Student: The target is the phage envelope protein from Flavobacterium branchiophilum: MFTLNQIIVAHQEVKSAADFPFLMQNLFNIGVKSFETFVANGQTIYTGVAGFQLKTAPLYEALLVNQTTDSQLFMSKLKDHQQQKTDFPTFCSDCAKTGIAKWEVCLEQWTCTYFDSQGHNVLIENIPN

The starting antibody Fv, numbered sequentially along each chain, is: VH: QVQLQESGPGLVAPSQSLSITCTVSGFSLTKSLVNWVRQPPGKGLEWLGMILGSGSTAYNSALKSRLSISKDNSKSQVFLKMNSLHTDDTARYYCARAERYFFDYWGQGTTLTVSS VL: DIVLTQSPASLSASVGETVTITCRASGNIDGSLAWYQQKQGKSPQLLVYSASKLADGVPSRFSGSGSGTQYSLKINSLQPEDFGSYYCQHTRSSPETFGGGTKLEIK

Structure prediction before any mutation:
Amino acid sequence: MFTLNQIIVAHQEVKSAADFPFLMQNLFNIGVKSFETFVANGQTIYTGVAGFQLKTAPLYEALLVNQTTDSQLFMSKLKDHQQQKTDFPTFCSDCAKTGIAKWEVCLEQWTCTYFDSQGHNVLIENIPN
Amino acid sequence: QVQLQESGPGLVAPSQSLSITCTVSGFSLTKSLVNWVRQPPGKGLEWLGMILGSGSTAYNSALKSRLSISKDNSKSQVFLKMNSLHTDDTARYYCARAERYFFDYWGQGTTLTVSS
Amino acid sequence: DIVLTQSPASLSASVGETVTITCRASGNIDGSLAWYQQKQGKSPQLLVYSASKLADGVPSRFSGSGSGTQYSLKINSLQPEDFGSYYCQHTRSSPETFGGGTKLEIK
């Protein structure tokens, strides 16, 4: 269905967090239905139409995800990232330090959901579409 | 206004091929999924396949060997081709847009009769 | 392939009654389910998506619920325009199959 190269190309067209809705549209166009990104190693699992799945390689050895969640600090760091004050590696580090273990994008609902290390929803955001 | 309209041959002989055109307006084929669904007379809905904004396709596994979906983005047209027709392929054929993987706009459908 | 089983296959009811139609999936679909209404001679129309969210313009007397493998569509206080056929569809994986349908007829 979609390939790793198509995923890489979609990301290369996005230069900042402000381009996130455009990235989501690009992923939708190649058949991505959802994906999960894991903070501990940067791995993403893409789920697509026809039951297709594709897993990326880990991007880094490991980040220690804090077992205690600081949701107020996380939301501040997320706002900073959305305002282009931090890059992706910095945002992942901020997620780990504030206790966010993964985020999940659903392109059926057009939401991004952030989870702590126990699997609790910390924040659900709508993606502009 | 989002609109889809199917056009096809109406009557085709067994063992021949079907070609149906879905003409769309009010949205871009590069940013939306288009699905094909059929409904035999008096029966339920059967998903046939889809074409993505990228042009990639997925098909119902039971029909995959006989189906081909393609599109022309510049003409706002999606094409369904089905080979080796049987009388069981008699149905109303619909195209439908899927903006979020559920089918929010449907064409009126076009009836195909497969008969000798 | 995930199979959807709708029940009942047909249902007779009077205007003003409340009815419930069920859809059971052969595997977990995590709420990725839609409901469509099809009136005689017309194209299907989306009623509910993501198990419980109403499509734009759908009256609030319609509601969807369920999780895992069990889902329902409830229609409160039936109106004359509600008679027709109802289909569930999962969107969890391809093929995005439909249930067999439920024909809702006036008693």

Tutor: Every structure and binding effect here is a computer prediction, not a measurement.

Student: If we introduce VH Lys31 to Ser and VL Arg92 to Gln, should we expect improvement?

Tutor: No, expect a decline. Both remove positive charges, but neither this variant nor the start has a reliable pose, so contacts cannot explain it.

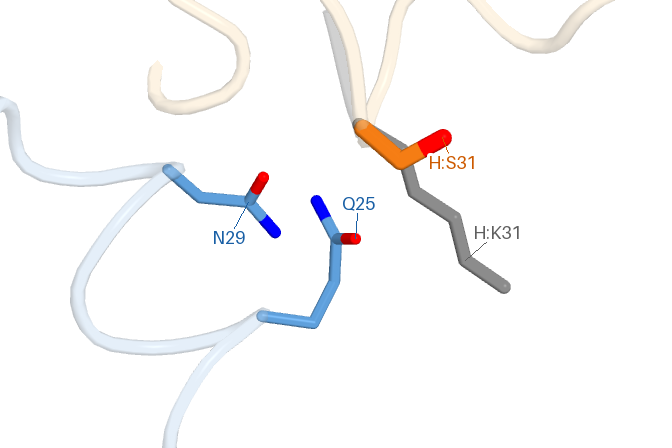
VH Lys31 to Ser near target Gln25 and Asn29, with the old side chain gray, the new orange and target residues blue. Only one of the repeated predictions is pictured each time, with dashes for its possible hydrogen bonds; a bond that most other predictions lack is treated as absent in the text.

Student: Do VH Leu52 to Asp and VH Ala58 to Val leave binding better or worse?

Tutor: Worse, by prediction. CDR-H2 gains an acid and a branched side chain, but the placement remains too uncertain to say why that hurts.

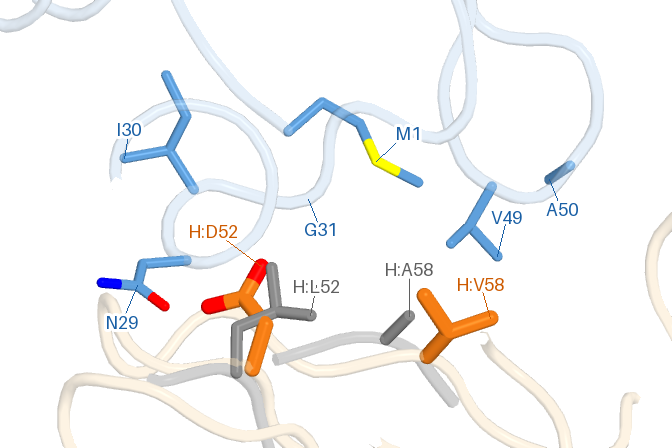
VH Leu52 to Asp and Ala58 to Val near target Gly31 and Val49.

Student: Weaker or stronger with VH Glu99 to Lys?

Tutor: Predicted stronger, making this the running best. A credible pose appears, with the CDR-H3 lysine just grazing target Phe28, Trp110 and Asn129. Such light contact explains little; removing the acid may be what matters.

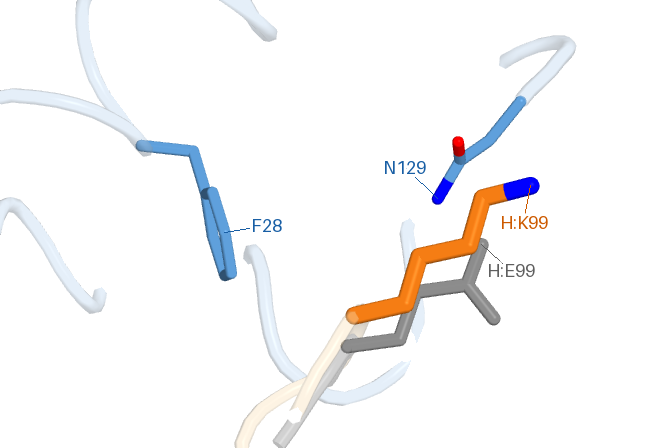
VH Lys99, replacing Glu, beside target Phe28 and Asn129.

Student: Does VH Tyr101 to Asp undermine the running best?

Tutor: Yes, severely, in the prediction, and no dependable pose remains. The tyrosine packs against target Phe28, Lys33, Val49 and Glu108 and hydrogen-bonds to the Val32 backbone. A short acid probably cannot fill that space and may repel Glu108.

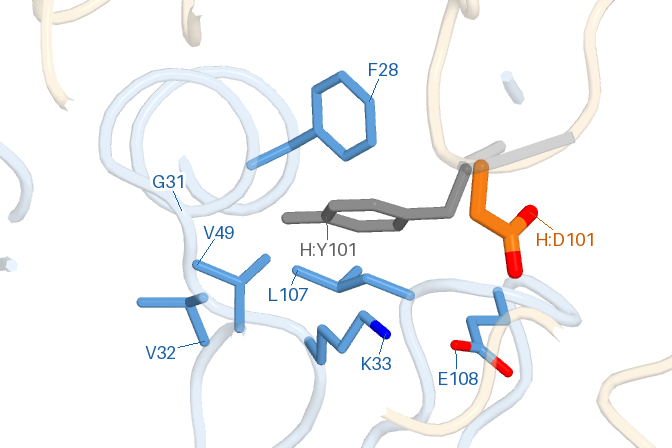
VH Tyr101 to Asp, overlaid near target Phe28, Val49 and Glu108.

Student: Say we make VL Ser32 to Glu and VL Ser93 to Ile. Gain, loss or no real change?

Tutor: A large predicted loss, leaving the pose uncertain. VL Ser32 hydrogen-bonds to target Glu108, so glutamate there could bring like charges together. VL Ser93 has no stable contact, though its substitution may contribute too.

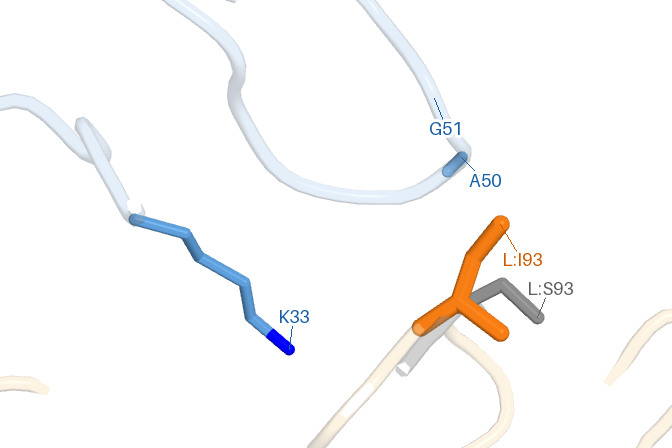
VL Ser93 to Ile near target Lys33, Ala50 and Gly51.

Student: What is the expected outcome of VH Ala58 to Tyr with VH Tyr101 to Phe?

Tutor: Likely improved, and both carry forward. VH Tyr58 packs on target Val49 and Ala50, where alanine made no lasting contact. VH Phe101 gives up the hydrogen bond but keeps the packing and adds target Leu107. Added nonpolar contact plausibly outweighs the losses, which include VH Leu52 packing on target Gly31 and VL Ser50 on Gln109.

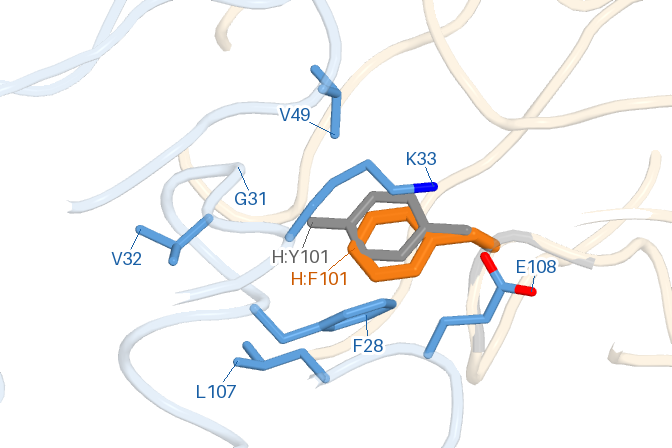
VH Tyr101 to Phe among target Phe28, Lys33, Val49, Leu107 and Glu108.

Student: Should we expect improvement from VH Tyr58 to Arg and VH Phe102 to Gly?

Tutor: No, expect a steep decline and no settled pose. The rings resting on target Val49 and Ala50 and on Glu108, respectively, are both gone. Glycine may also loosen CDR-H3.

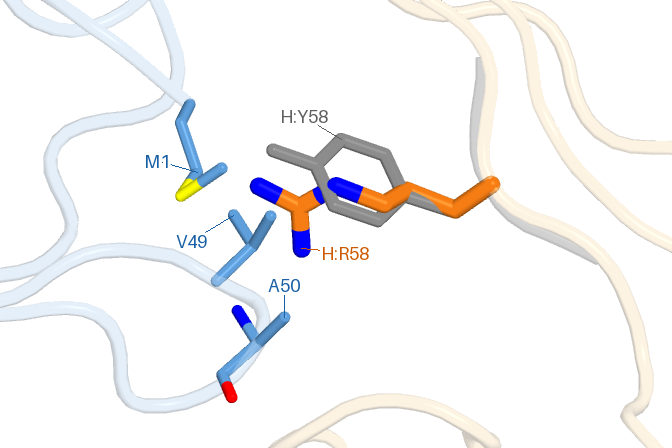
VH Tyr58 to Arg, overlaid near target Met1, Val49 and Ala50.

Student: Is binding better or worse with VL Gly31 to Asn and VL Ser93 to Ile?

Tutor: Predicted far worse, without a trustworthy pose. The glycine only brushes target Glu108 and Gln109, and the serine Val49, so larger residues may crowd the interface. Ile93 recurs in these setbacks but never appears alone.

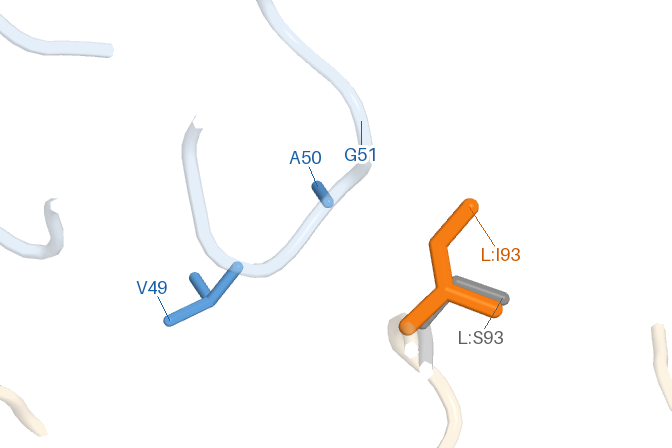
VL Ser93 to Ile, overlaid near target Val49, Ala50 and Gly51.

Student: Weaker or stronger with VH Leu52 to Phe and VH Phe102 to Tyr?

Tutor: Much weaker, by prediction, and the pose becomes unreliable. VH Leu52 skims target Asn29, Ile30 and Gly31, while VH Phe102 lies against Glu108. Either enlargement might not fit.

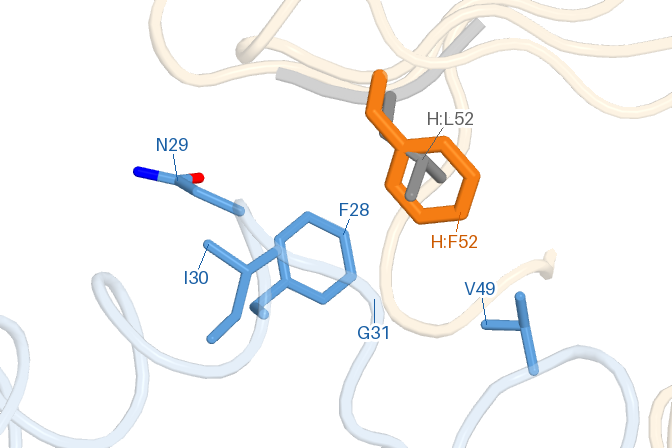
VH Leu52 to Phe, overlaid near target Asn29, Ile30 and Gly31.

Student: Do VH Ser56 to Asp and VL Thr91 to Tyr undermine what already works?

Tutor: No, they are predicted to build on it, and both stay. VH Asp56 hydrogen-bonds to the target Met1 backbone, where serine had no steady partner. VL Tyr91 keeps the backbone bond to target Lys33 and trades a hydrogen bond with Glu108 for packing.

Nearby, VL Arg92 gains a salt bridge to target Glu108 and VL Ser50 a hydrogen bond to Gln109, while VH Lys31 loses packing on Gln25 and VH Ser54 a bond to Asn29. The benefit may come from this wider adjustment.

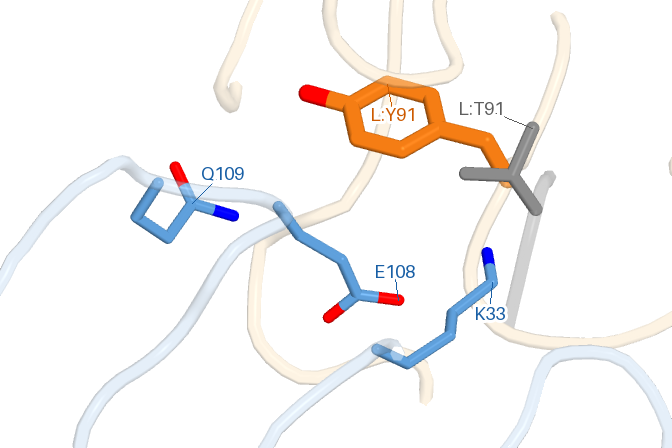
VL Thr91 to Tyr beside target Lys33, Glu108 and Gln109.

Student: Gain or loss from VH Ser32 to Arg with VL Asp30 to Lys?

Tutor: No real change is predicted, so the running best stands. The arginine hydrogen-bonds to target Gln25, where serine only grazed Phe28 and Asn29. VL position 30 scarcely reaches target Gln109 with either charge. An extra hydrogen bond need not pay, perhaps because water serves as well.

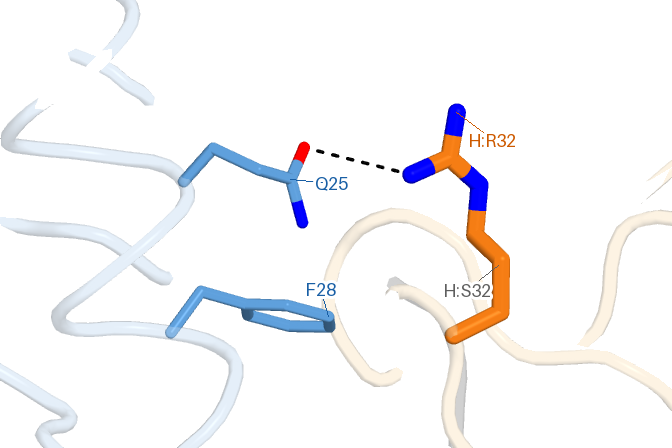
VH Ser32 to Arg near target Gln25 and Phe28.

Student: What should we expect from VH Tyr58 to Gln and VH Lys99 to Arg?

Tutor: Likely impaired binding. The glutamine packs on target Met1 and Val49 but loses Ala50, and the arginine, like lysine, makes only glancing contact. VH Leu52 regains target Gly31, but VH Phe101 and VL Ser94 lose their hold on Val49. The ring at VH 58 may help seat that whole patch.

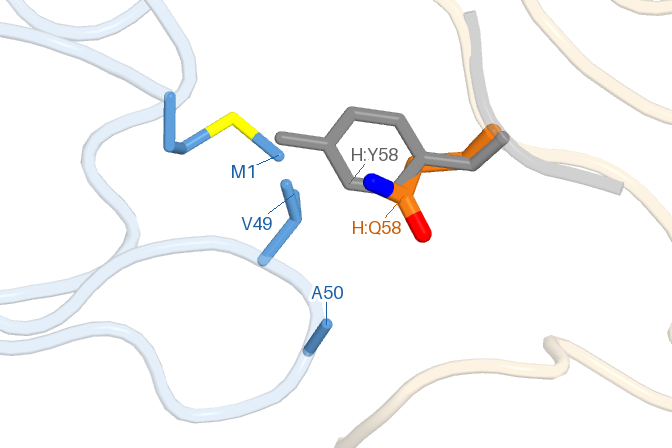
VH Tyr58 to Gln beside target Met1, Val49 and Ala50.

Student: Should VH Phe103 to Met and VL Glu96 to Trp improve the binder?

Tutor: Yes, improvement is expected, giving a new running best. VL position 96 exchanges a salt bridge with target Lys33 for packing on Val49, suggesting that nonpolar cover is worth more here. VH position 103 has no consistent target contact either way, but could act indirectly.

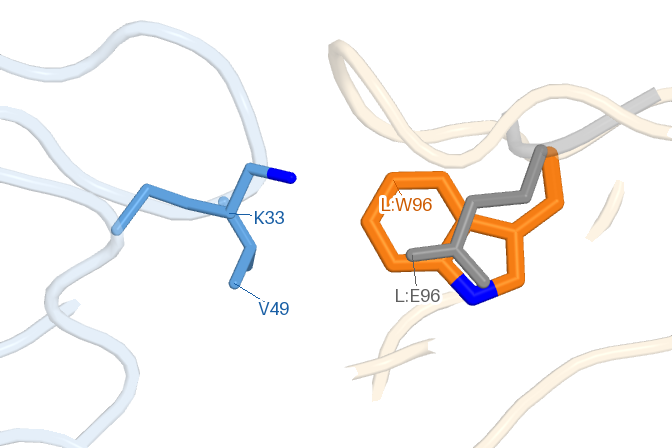
VL Glu96 to Trp near target Lys33 and Val49.

Student: Better or worse with VH Arg100 to Tyr and VL Gly31 to Leu?

Tutor: Far worse in the prediction, with the binder sitting differently. VH Arg100 packs on target Trp110, whereas the tyrosine meets Phe22 and Gln25. The leucine loses glycine's faint contact with target Gln109. Losing arginine against an aromatic ring, or crowding CDR-L1, could be responsible.

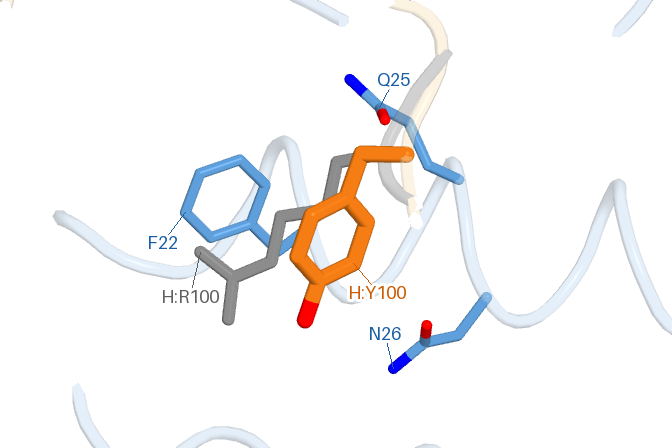
VH Arg100 to Tyr, overlaid near target Phe22, Gln25 and Asn26.

Student: Weaker or stronger with VH Tyr58 to Arg and VH Phe101 to Ile?

Tutor: Predicted much weaker, with no convincing pose. This removes one ring from target Val49 and Ala50 and another from among Phe28, Lys33, Val49, Leu107 and Glu108. Isoleucine is nonpolar but may have the wrong shape, though the arginine could account for the drop.

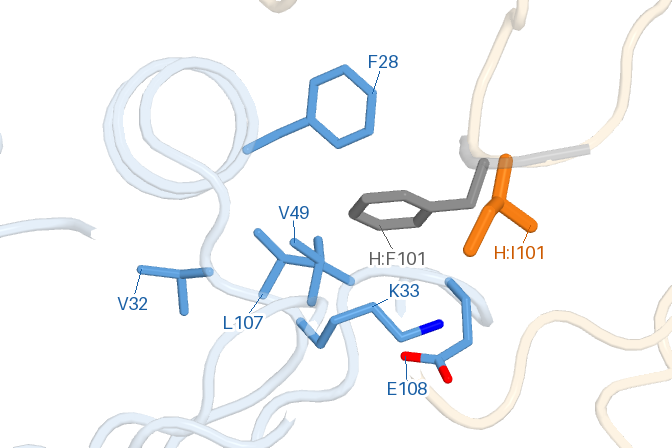
VH Phe101 to Ile, overlaid near target Phe28, Val49 and Leu107.

Student: Do VL Tyr91 to Ser and VL Ser94 to Lys undermine the running best?

Tutor: Yes, the predicted drop is large, and the pose changes. VL Tyr91 holds target Lys33 and Glu108, while VL Ser94 pairs backbones with Val49 and packs on Ala50. Afterwards, Ser91 bonds to target Asn129, and Lys94 forms a hydrogen bond and salt bridge with Glu108. These apparently cannot replace the original CDR-L3 fit.

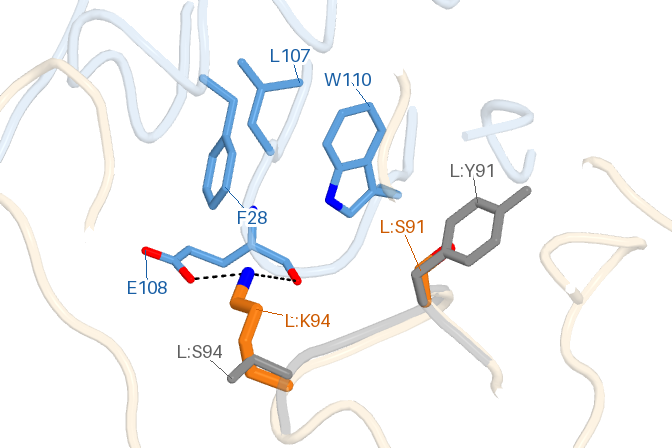
VL Tyr91 to Ser and Ser94 to Lys, overlaid near target Phe28, Leu107, Glu108 and Trp110.

Student: Say we make VL Arg92 to Asp. Gain, loss or no real change?

Tutor: No real change is expected, so arginine stays. The backbone bond to target Lys33 survives, and the salt bridge switches from Glu108 to Lys33. That may offset the acid's closeness to Glu108 and the lost packing of VH Met50 on Val49 and VH Phe101 on Lys33.

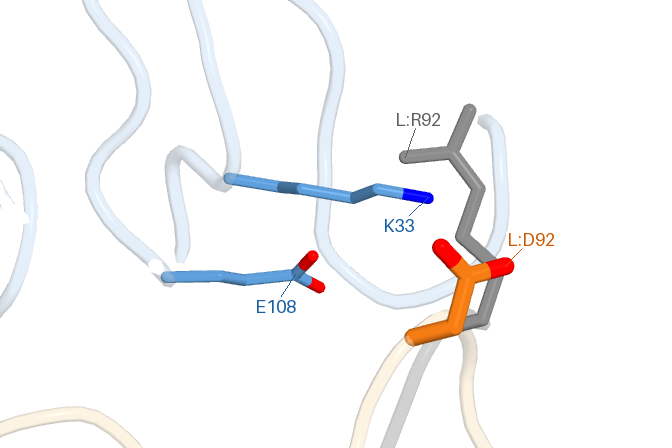
VL Arg92 to Asp near target Lys33 and Glu108.

Student: Which design is best overall?

Tutor: The one with VH Asp56, Tyr58, Lys99, Phe101 and Met103, plus VL Tyr91 and Trp96. It has a confident modelled interface and is predicted to bind far better than the start: VH: QVQLQESGPGLVAPSQSLSITCTVSGFSLTKSLVNWVRQPPGKGLEWLGMILGSGDTYYNSALKSRLSISKDNSKSQVFLKMNSLHTDDTARYYCARAKRFFMDYWGQGTTLTVSS VL: DIVLTQSPASLSASVGETVTITCRASGNIDGSLAWYQQKQGKSPQLLVYSASKLADGVPSRFSGSGSGTQYSLKINSLQPEDFGSYYCQHYRSSPWTFGGGTKLEIK

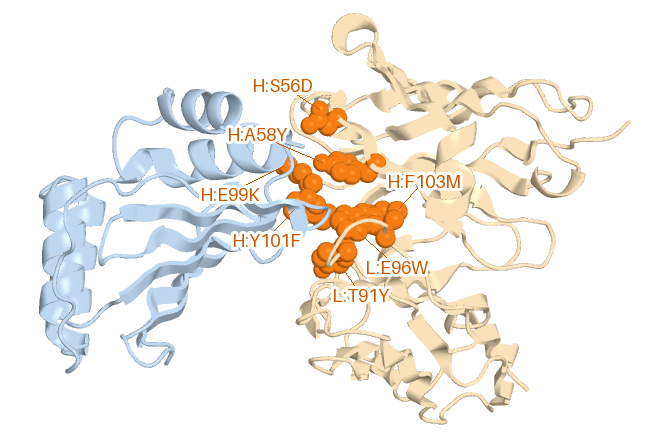
The final complex, with the target pale blue, the binder pale orange and substituted side chains as orange spheres.

Student: What does this target want from a binder?

Tutor: The predictions favor aromatic packing: VH Phe101 among target Phe28, Val49 and Leu107, VH Tyr58 and VL Trp96 on Val49, and VL Tyr91 on Glu108. They also favor lysine over glutamate at VH 99 and keeping VH Arg100 against target Trp110.

Small polar residues supply hydrogen bonds: VH Ser54 to target Asn29, and VL Ser32, Ser50 and Ser94 to Glu108, Gln109 and the Val49 backbone, respectively. VL positions 91 and 92 hold target Lys33 through their backbones, and 92 accepts either charge.

The predictions argue against an acid at VH 101. Less certainly, because the substitutions come in pairs, they discourage an acid at VL 32, losing the ring at VH 58, and extra bulk at VL 31, VL 93 or VH 52.